User: A tyrosine sits near the start of the target's chain, just ahead of a short hydrophobic strand. The target is a glycosyl transferase family 28 C-terminal domain-containing protein from Nitrososphaerota, possibly just one domain of it.

Target: MCKYAVINGSHTAMGEILGAKAKPIIGIPVYDEHTNQIKWAEERKLGILAISTKQTVSAVSEIRNNYNKYQENVIEFAKNYDRSGTRKTAKIISEMLED

Starting minibinder: MFKFLVKFKNKYLAREFIRDIKRMLKLLPEEAEKLVVHSIEPDEVEIEIPEDDDKLLEMVLAIIVKALKKSAQ

Computed backbone of the complex, before any changes:
């Protein structure tokens, strides 16, 4: 089972990984919009912003060393995610956690 | 092993990532035995790398960063 995801920080990717899969992220932004969304997640310990390979390596170490904290935060976030998405999204989160 | 997921912008960038990984592994046959890459969707891969192989992790992450940043082009 995957422990975290590496994504570009688009709204769609953020919702799918944080909300539906309930996994912490390492965000590698392409646009300023991505950077803002990843920073939002970083402030809440849902993920980490990384703009270079070195920062990405550091982000992996941070998640590995502090995984329980990130996992707890993302699980709590995902419980409330359906209020901004659909009931289908909430069902998907439940099924993926069972696997 | 510590599995993680990479979600690319589209299937073409995921294919390019896999091509670059295969090229790297041809140069590093010992590392090839330790790296597991599984394609579960056209634009997603699952990756397993030994936790104690920081060199392999950095090399794979560099290719991931390259592929993810190409979506701006």
């Amino acid at each position: 089972m995957c422990k975290y995801a590496v994504i570009n920080g688009s709204h769609t990717a953020m919702g799918e990984i944080l909300g539906a899969k309930a996994k912490p992220i390492i965000g590698i932004p392409v646009y300023d919009e991505h950077t803002n969304q990843i920073k939002w997640a970083e402030e809440r310990k849902l993920g980490i912003l990384a703009i270079s390979t070195k920062q990405t390596v550091s982000a992996v170490s941070e998640i590995r060393n502090n995984y329980n904290k990130y996992q707890e935060n993302v699980i709590e976030f995902a419980k409330n995610y359906d209020r901004s998405g659909t009931r289908k999204t909430a069902k998907i989160i439940s099924e993926m956690l069972e696997d | 092993m510590f599995k993680f997921l990479v979600k690319f912008k589209n299937k073409y960038l995921a294919r390019e990532f896999i091509r670059d990984i295969k090229r790297m592994l041809k140069l590093l046959p010992e590392e090839a035995e330790k790296l597991v890459v599984h394609s579960i969707e056209p634009d997603e891969v699952e990756i397993e790398i030994p936790e104690d192989d920081d060199k392999l992790l950095e090399m794979v992450l560099a290719i991931i960063v390259k592929a993810l940043k190409k979506s701006a082009q």

How do they meet?

Expert: All structures and binding effects here are model predictions, not experimental findings. The binder's first strand runs along that tyrosine, Y4, and pairs with the target's backbone through V6. Its third helix lies across target I28 and the helix bearing T53, T56, V57 and V60.

User: Is the binder substitution F4L a gain or a loss for binding?

Expert: A predicted loss. In the first strand, F4 rests against target Y4 and V6, whereas leucine reaches only Y4. Binder F2 also slips off target K3 and R64. A flat ring probably fills this spot better than a branched chain.

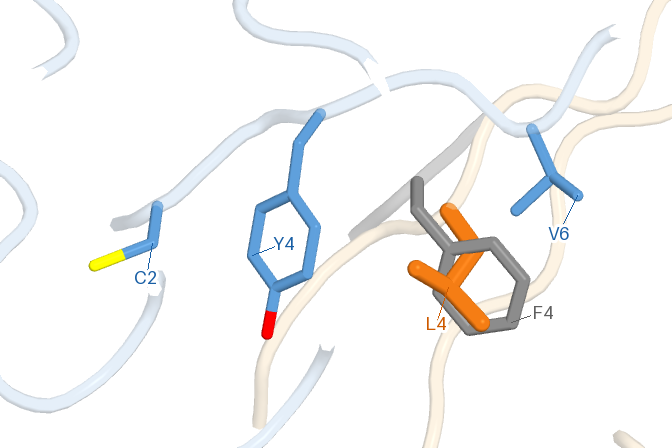
F4L beside target C2, Y4 and V6, with the old side chain gray, the new one orange and target residues blue. Throughout, dashed lines are the polar contacts of just the one model drawn; the text follows the consensus of the predictions, so the two can differ.

User: Evaluate K3Y with L5F: better binder, worse binder, or equivalent?

Expert: Worse, as modelled. Both strand residues leave target C2, and position 3 also leaves M1 and moves its backbone hydrogen bond from target K3 to Y4. F5 reaches target I17 and K21, but binder E46 loses C2 as well. Releasing the target's N-terminus may be the cost, though neither substitution can be blamed alone.

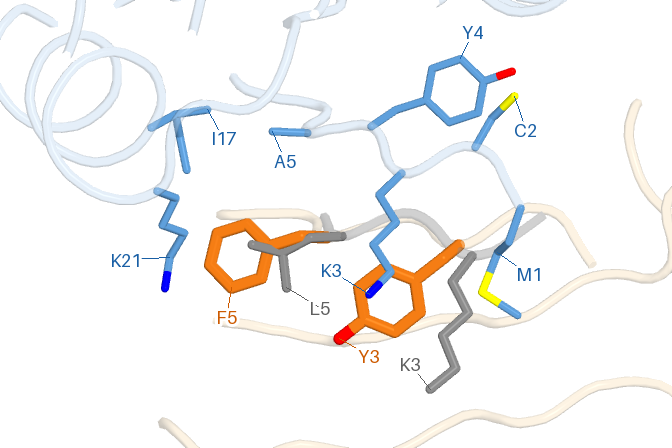
K3Y and L5F with target M1, C2, K3, Y4, A5, I17 and K21.

User: Would L68E disrupt binding?

Expert: Yes, severely, by prediction. L68, on the third helix, nestles among target V6, I7 and I28. With glutamate, no reliable binding arrangement emerges, probably because burying a charge among those hydrophobic groups is costly.

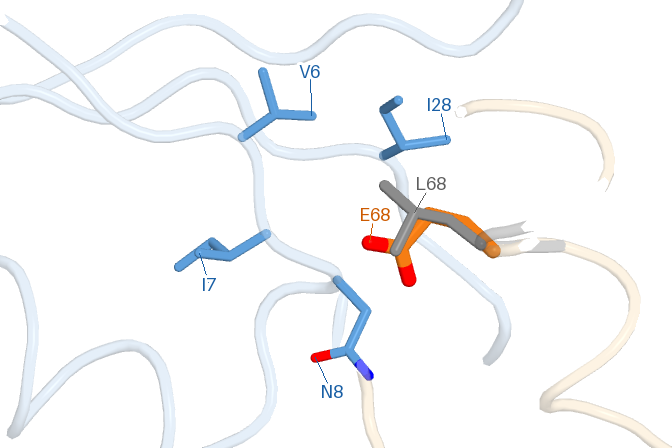
L68E with target V6, I7, N8 and I28.

User: Does V65G gain or lose?

Expert: Seemingly a large predicted loss. V65, a helical turn earlier, touches target I28, and the glycine variant cannot be placed on the target with confidence. Glycine removes the side chain and tends to loosen helices, so either effect could be responsible.

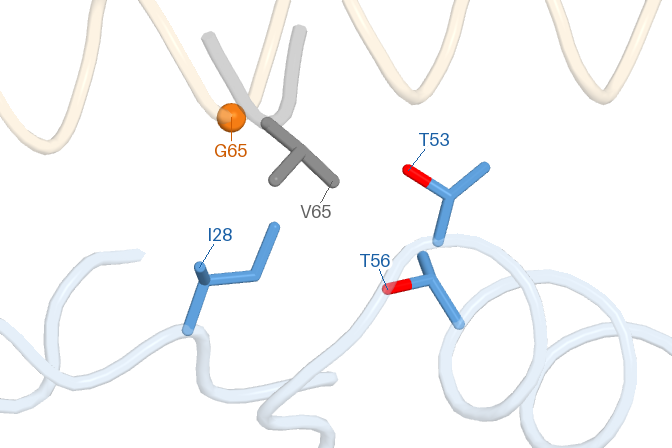
V65G with target I28, T53 and T56.

User: How do E44Q and L61M together compare?

Expert: They give a better predicted binder, which becomes the working design. In the third strand, E44 sits near the like charge of target E16, while neutral Q44 hydrogen-bonds to it. On the helix, L61 contacts target T56, V57 and V60, and M61 keeps only T56. Relief of repulsion is a plausible explanation, but the credit belongs to the pair.

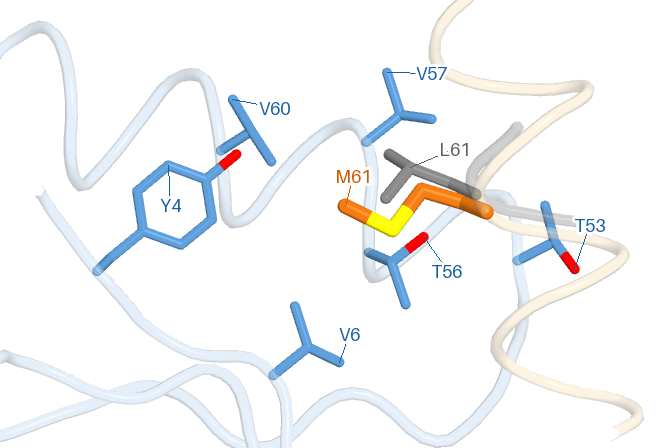
L61M with target Y4, V6, T53, T56, V57 and V60.

User: Would F2M disrupt binding?

Expert: Yes, predicted binding weakens. F2, at the start of the first strand, lies against target K3, Y4 and R64. Methionine merely grazes Y4, V60 and R64, and binder E51 loses its close contact with R64. The flexible chain appears to settle poorly in this design.

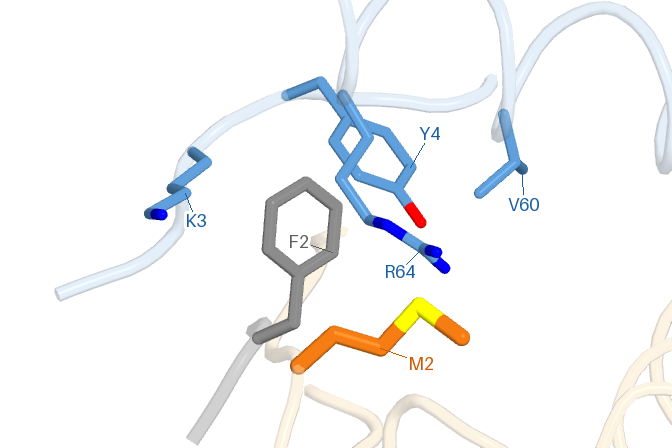
F2M with target K3, Y4, V60 and R64.

User: Is E46Y a gain or a loss?

Expert: A large loss in the predictions. Either residue at this third-strand position touches target C2, so that contact does not explain it. However, binder K3 loses C2, and F2 loses target K3 and Y4. The bulky ring may unsettle the neighbouring strand.

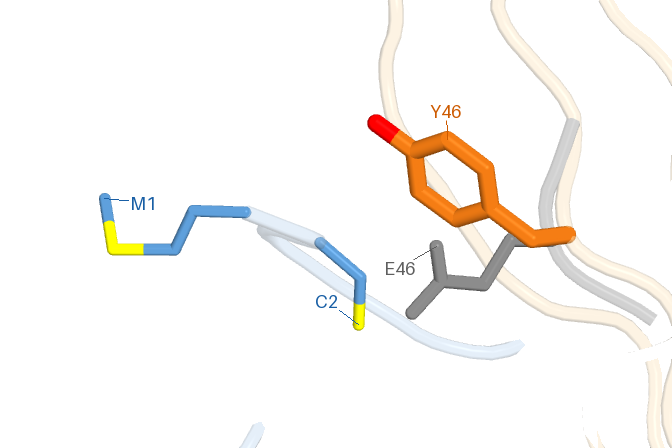
E46Y with target M1 and C2.

User: Evaluate L68I.

Expert: A better binder, as computed, so I68 joins Q44 and M61 in the working design. Isoleucine keeps target I7 and I28 and trades V6 for N8. Binder V65 leaves I28, while K69 regains both I28 and a hydrogen bond to the target's I51 backbone, and S71 hydrogen-bonds to target Y31. Branching nearer the backbone may seat this end of the helix better while keeping it hydrophobic.

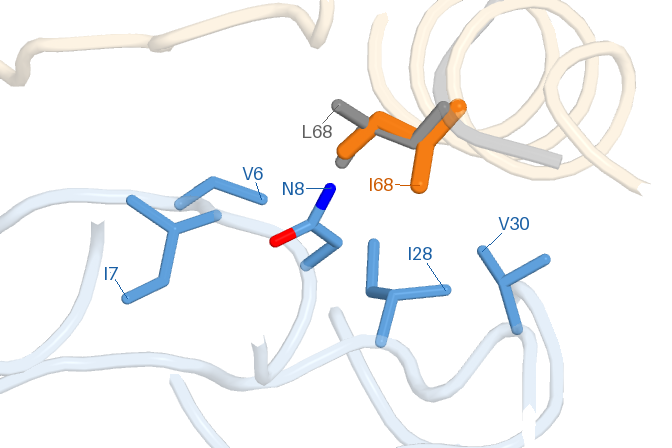
L68I with target V6, I7, N8, I28 and V30.

User: Would K69R disrupt binding?

Expert: No, predicted binding looks undisturbed. Arginine preserves the positive charge and the hydrogen bond to the target's I51 backbone, but drops lysine's contact with I28. That contact seems to matter little, and the working design keeps K69.

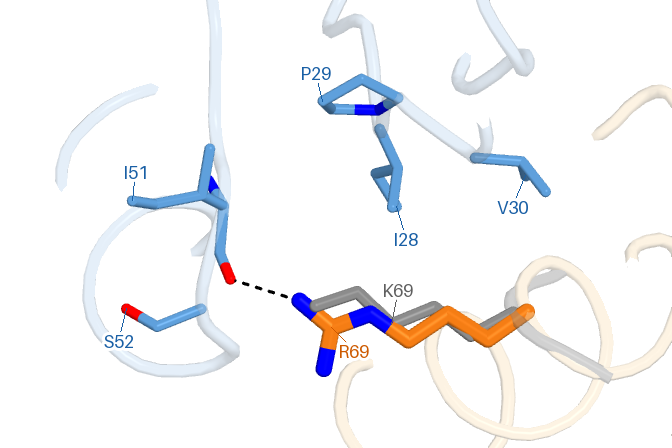
K69R with target I28, P29, V30, I51 and S52.

User: On the current working design, is F4L a gain or a loss?

Expert: A large predicted loss. Leucine now touches both target Y4 and V6, as phenylalanine does, so merely reaching them is insufficient. Binder F2 again loses target K3 and R64, and L5 leaves target K21. The ring may help position the surrounding strand.

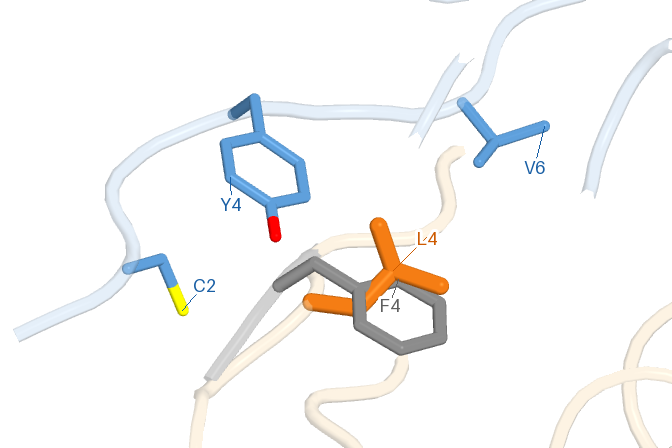
F4L with target C2, Y4 and V6.

User: Are F4H and V6I together better, worse or equivalent?

Expert: Equivalent, as modelled, and neither is kept. H4 lies against target Y4, hydrogen-bonds to it and reaches V60 instead of V6. Binder I6 touches target V6 just as valine does. Two backbone hydrogen bonds along the strand disappear, while binder Q44 gains a bond to target K21. The changes may offset each other, and the result fits a preference for a ring at position 4.

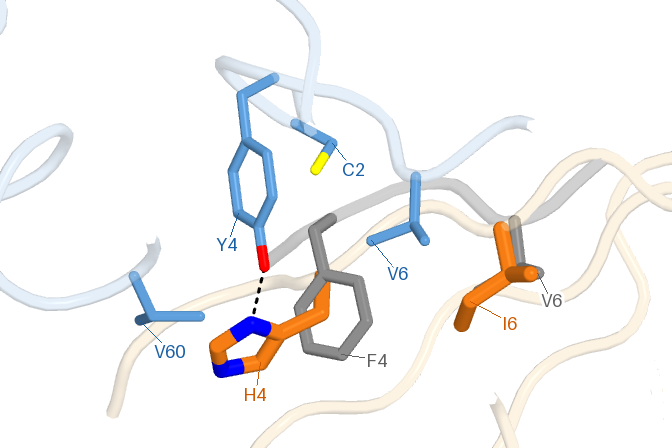
F4H and V6I with target C2, Y4, V6 and V60.

User: Would F2M disrupt binding now that I68 is present?

Expert: No, it is predicted to hold about level. Methionine gives up phenylalanine's contacts with target K3 and R64, but now rests properly against Y4 and V60. Its effect apparently depends on the rest of the binder. The working design retains F2.

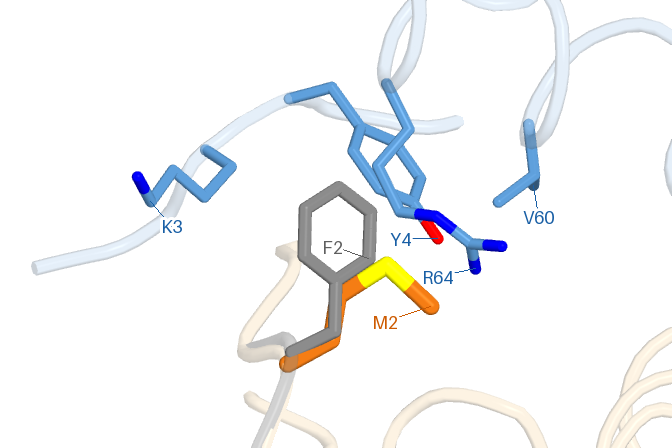
F2M with target K3, Y4, V60 and R64.

User: Is F4H with E58L a gain or a loss?

Expert: Seemingly neither; the prediction is a wash, and the working design stands. H4 again hydrogen-bonds to target Y4 and touches V60, with the same two backbone bonds lost. On the helix, L58 keeps target V57 and exchanges glutamate's salt bridge with K54 for contact with T53. Histidine looks tolerable in both pairings, though its effect alone is unknown.

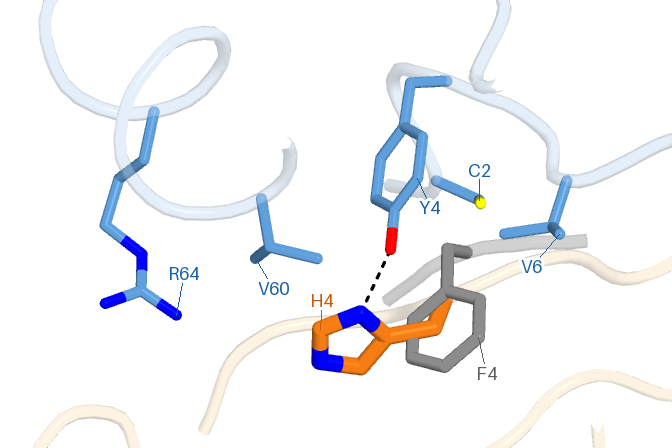
F4H with target C2, Y4, V6, V60 and R64.

User: Evaluate F2E.

Expert: A better predicted binder, and E2 enters the working design. Glutamate preserves phenylalanine's contacts with target K3 and Y4, hydrogen-bonds to Y4 and forms a salt bridge with R64. Further bridges appear from binder E51 to target K3 and binder D54 to target R64. With a lysine, an arginine and a tyrosine hydroxyl nearby, this corner probably suits an acid better than a hydrophobic ring.

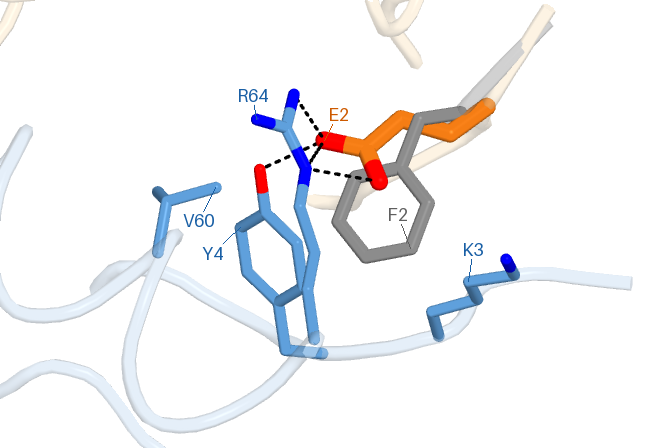
F2E with target K3, Y4, V60 and R64.

User: Would E2M with A72P disrupt binding?

Expert: Yes, the predicted disruption is large. M2 only brushes target Y4, V60 and R64, forfeiting glutamate's hydrogen bond and salt bridge, and binder D54 loses its bridge too. At the helix end, A72 skims target V30 and Y31, whereas P72 presses against Y31. Lost charge pairing probably hurts, but proline can also distort a helix, and the effects are not separated.

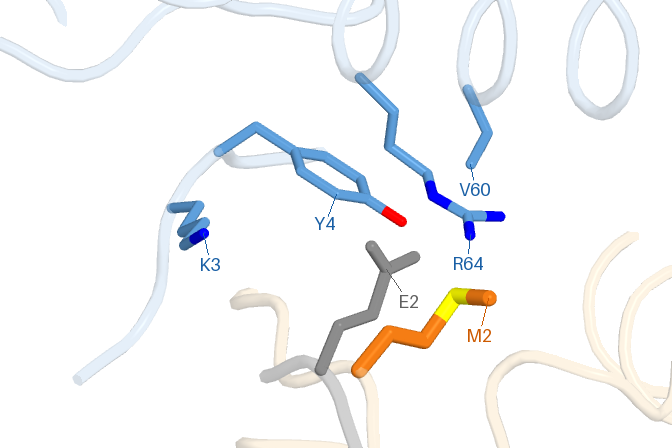
E2M with target K3, Y4, V60 and R64.

User: Do K7Y and M61E gain or lose?

Expert: They lose, by prediction. In the first strand, Y7 keeps the backbone bond to target V6 and adds contact with I7, but cannot replace lysine's salt bridge with E16. Binder Q44 also loses its bond to E16. E61 leaves target V6 and sets a charge against T56 and V57. Either the missing bridge or that charge on a largely hydrophobic surface could be responsible.

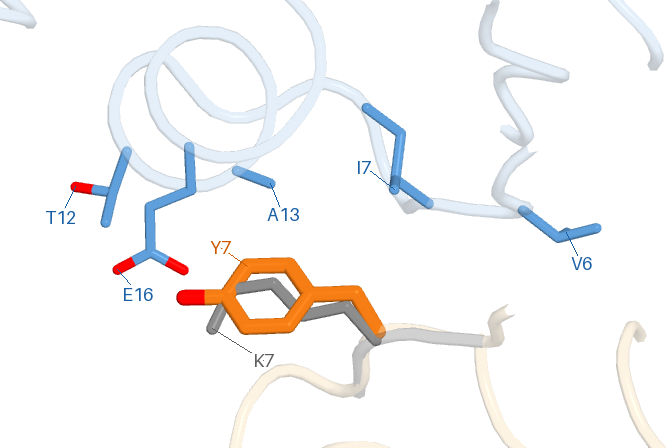
K7Y with target V6, I7, T12, A13 and E16.

User: Is K69I better, worse or equivalent?

Expert: Equivalent in the predictions, so K69 stays. Isoleucine cannot make lysine's hydrogen bond to the target's I51 backbone and only lightly meets I28 and V30. Together with K69R, this suggests that neither the bond nor the charge is essential.

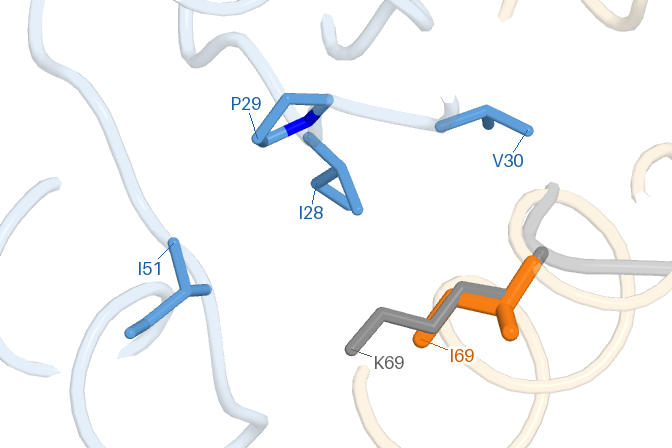
K69I with target I28, P29, V30 and I51.

User: Which design comes out best overall?

Expert: The one carrying F2E, E44Q, L61M and L68I. It is predicted to bind far better than the starting design, with a confidently modelled interface.

Final design: MEKFLVKFKNKYLAREFIRDIKRMLKLLPEEAEKLVVHSIEPDQVEIEIPEDDDKLLEMVMAIIVKAIKKSAQ

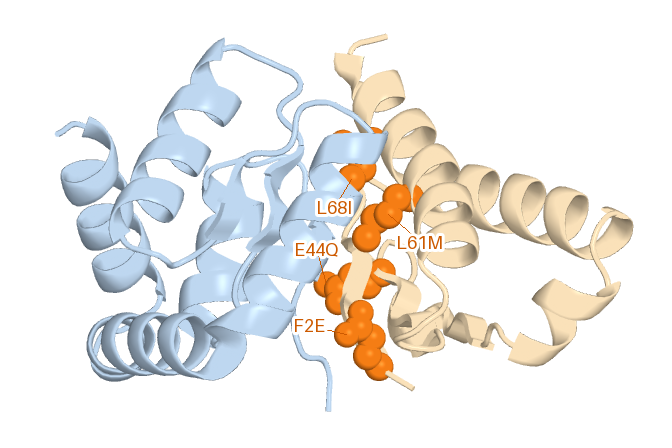
The final complex, with the target pale blue, the binder pale orange and side chains that differ from the start as orange spheres.

User: What does this target want from a binder?

Expert: The predictions favor a strand paired with the target's backbone from K3 to V6, beside a helix that covers its hydrophobic surface. Along the strand, they favor an acid at binder position 2, facing target Y4 and R64, and a ring at position 4, against Y4. Near target E16, the favored arrangement is lysine at binder position 7 and neutral glutamine at 44, although neither is varied alone.

On the helix, position 68 needs a hydrophobic side chain against target I7 and I28, with isoleucine favored over leucine. Valine at 65 and methionine at 61 accompany it in the best design, while position 69 is permissive.

The predictions argue against leucine at binder position 4, tyrosine at 46, glycine at 65 and glutamate at 68. They also disfavor the pairs K3Y with L5F, E2M with A72P, and K7Y with M61E, without showing which member of each does the harm.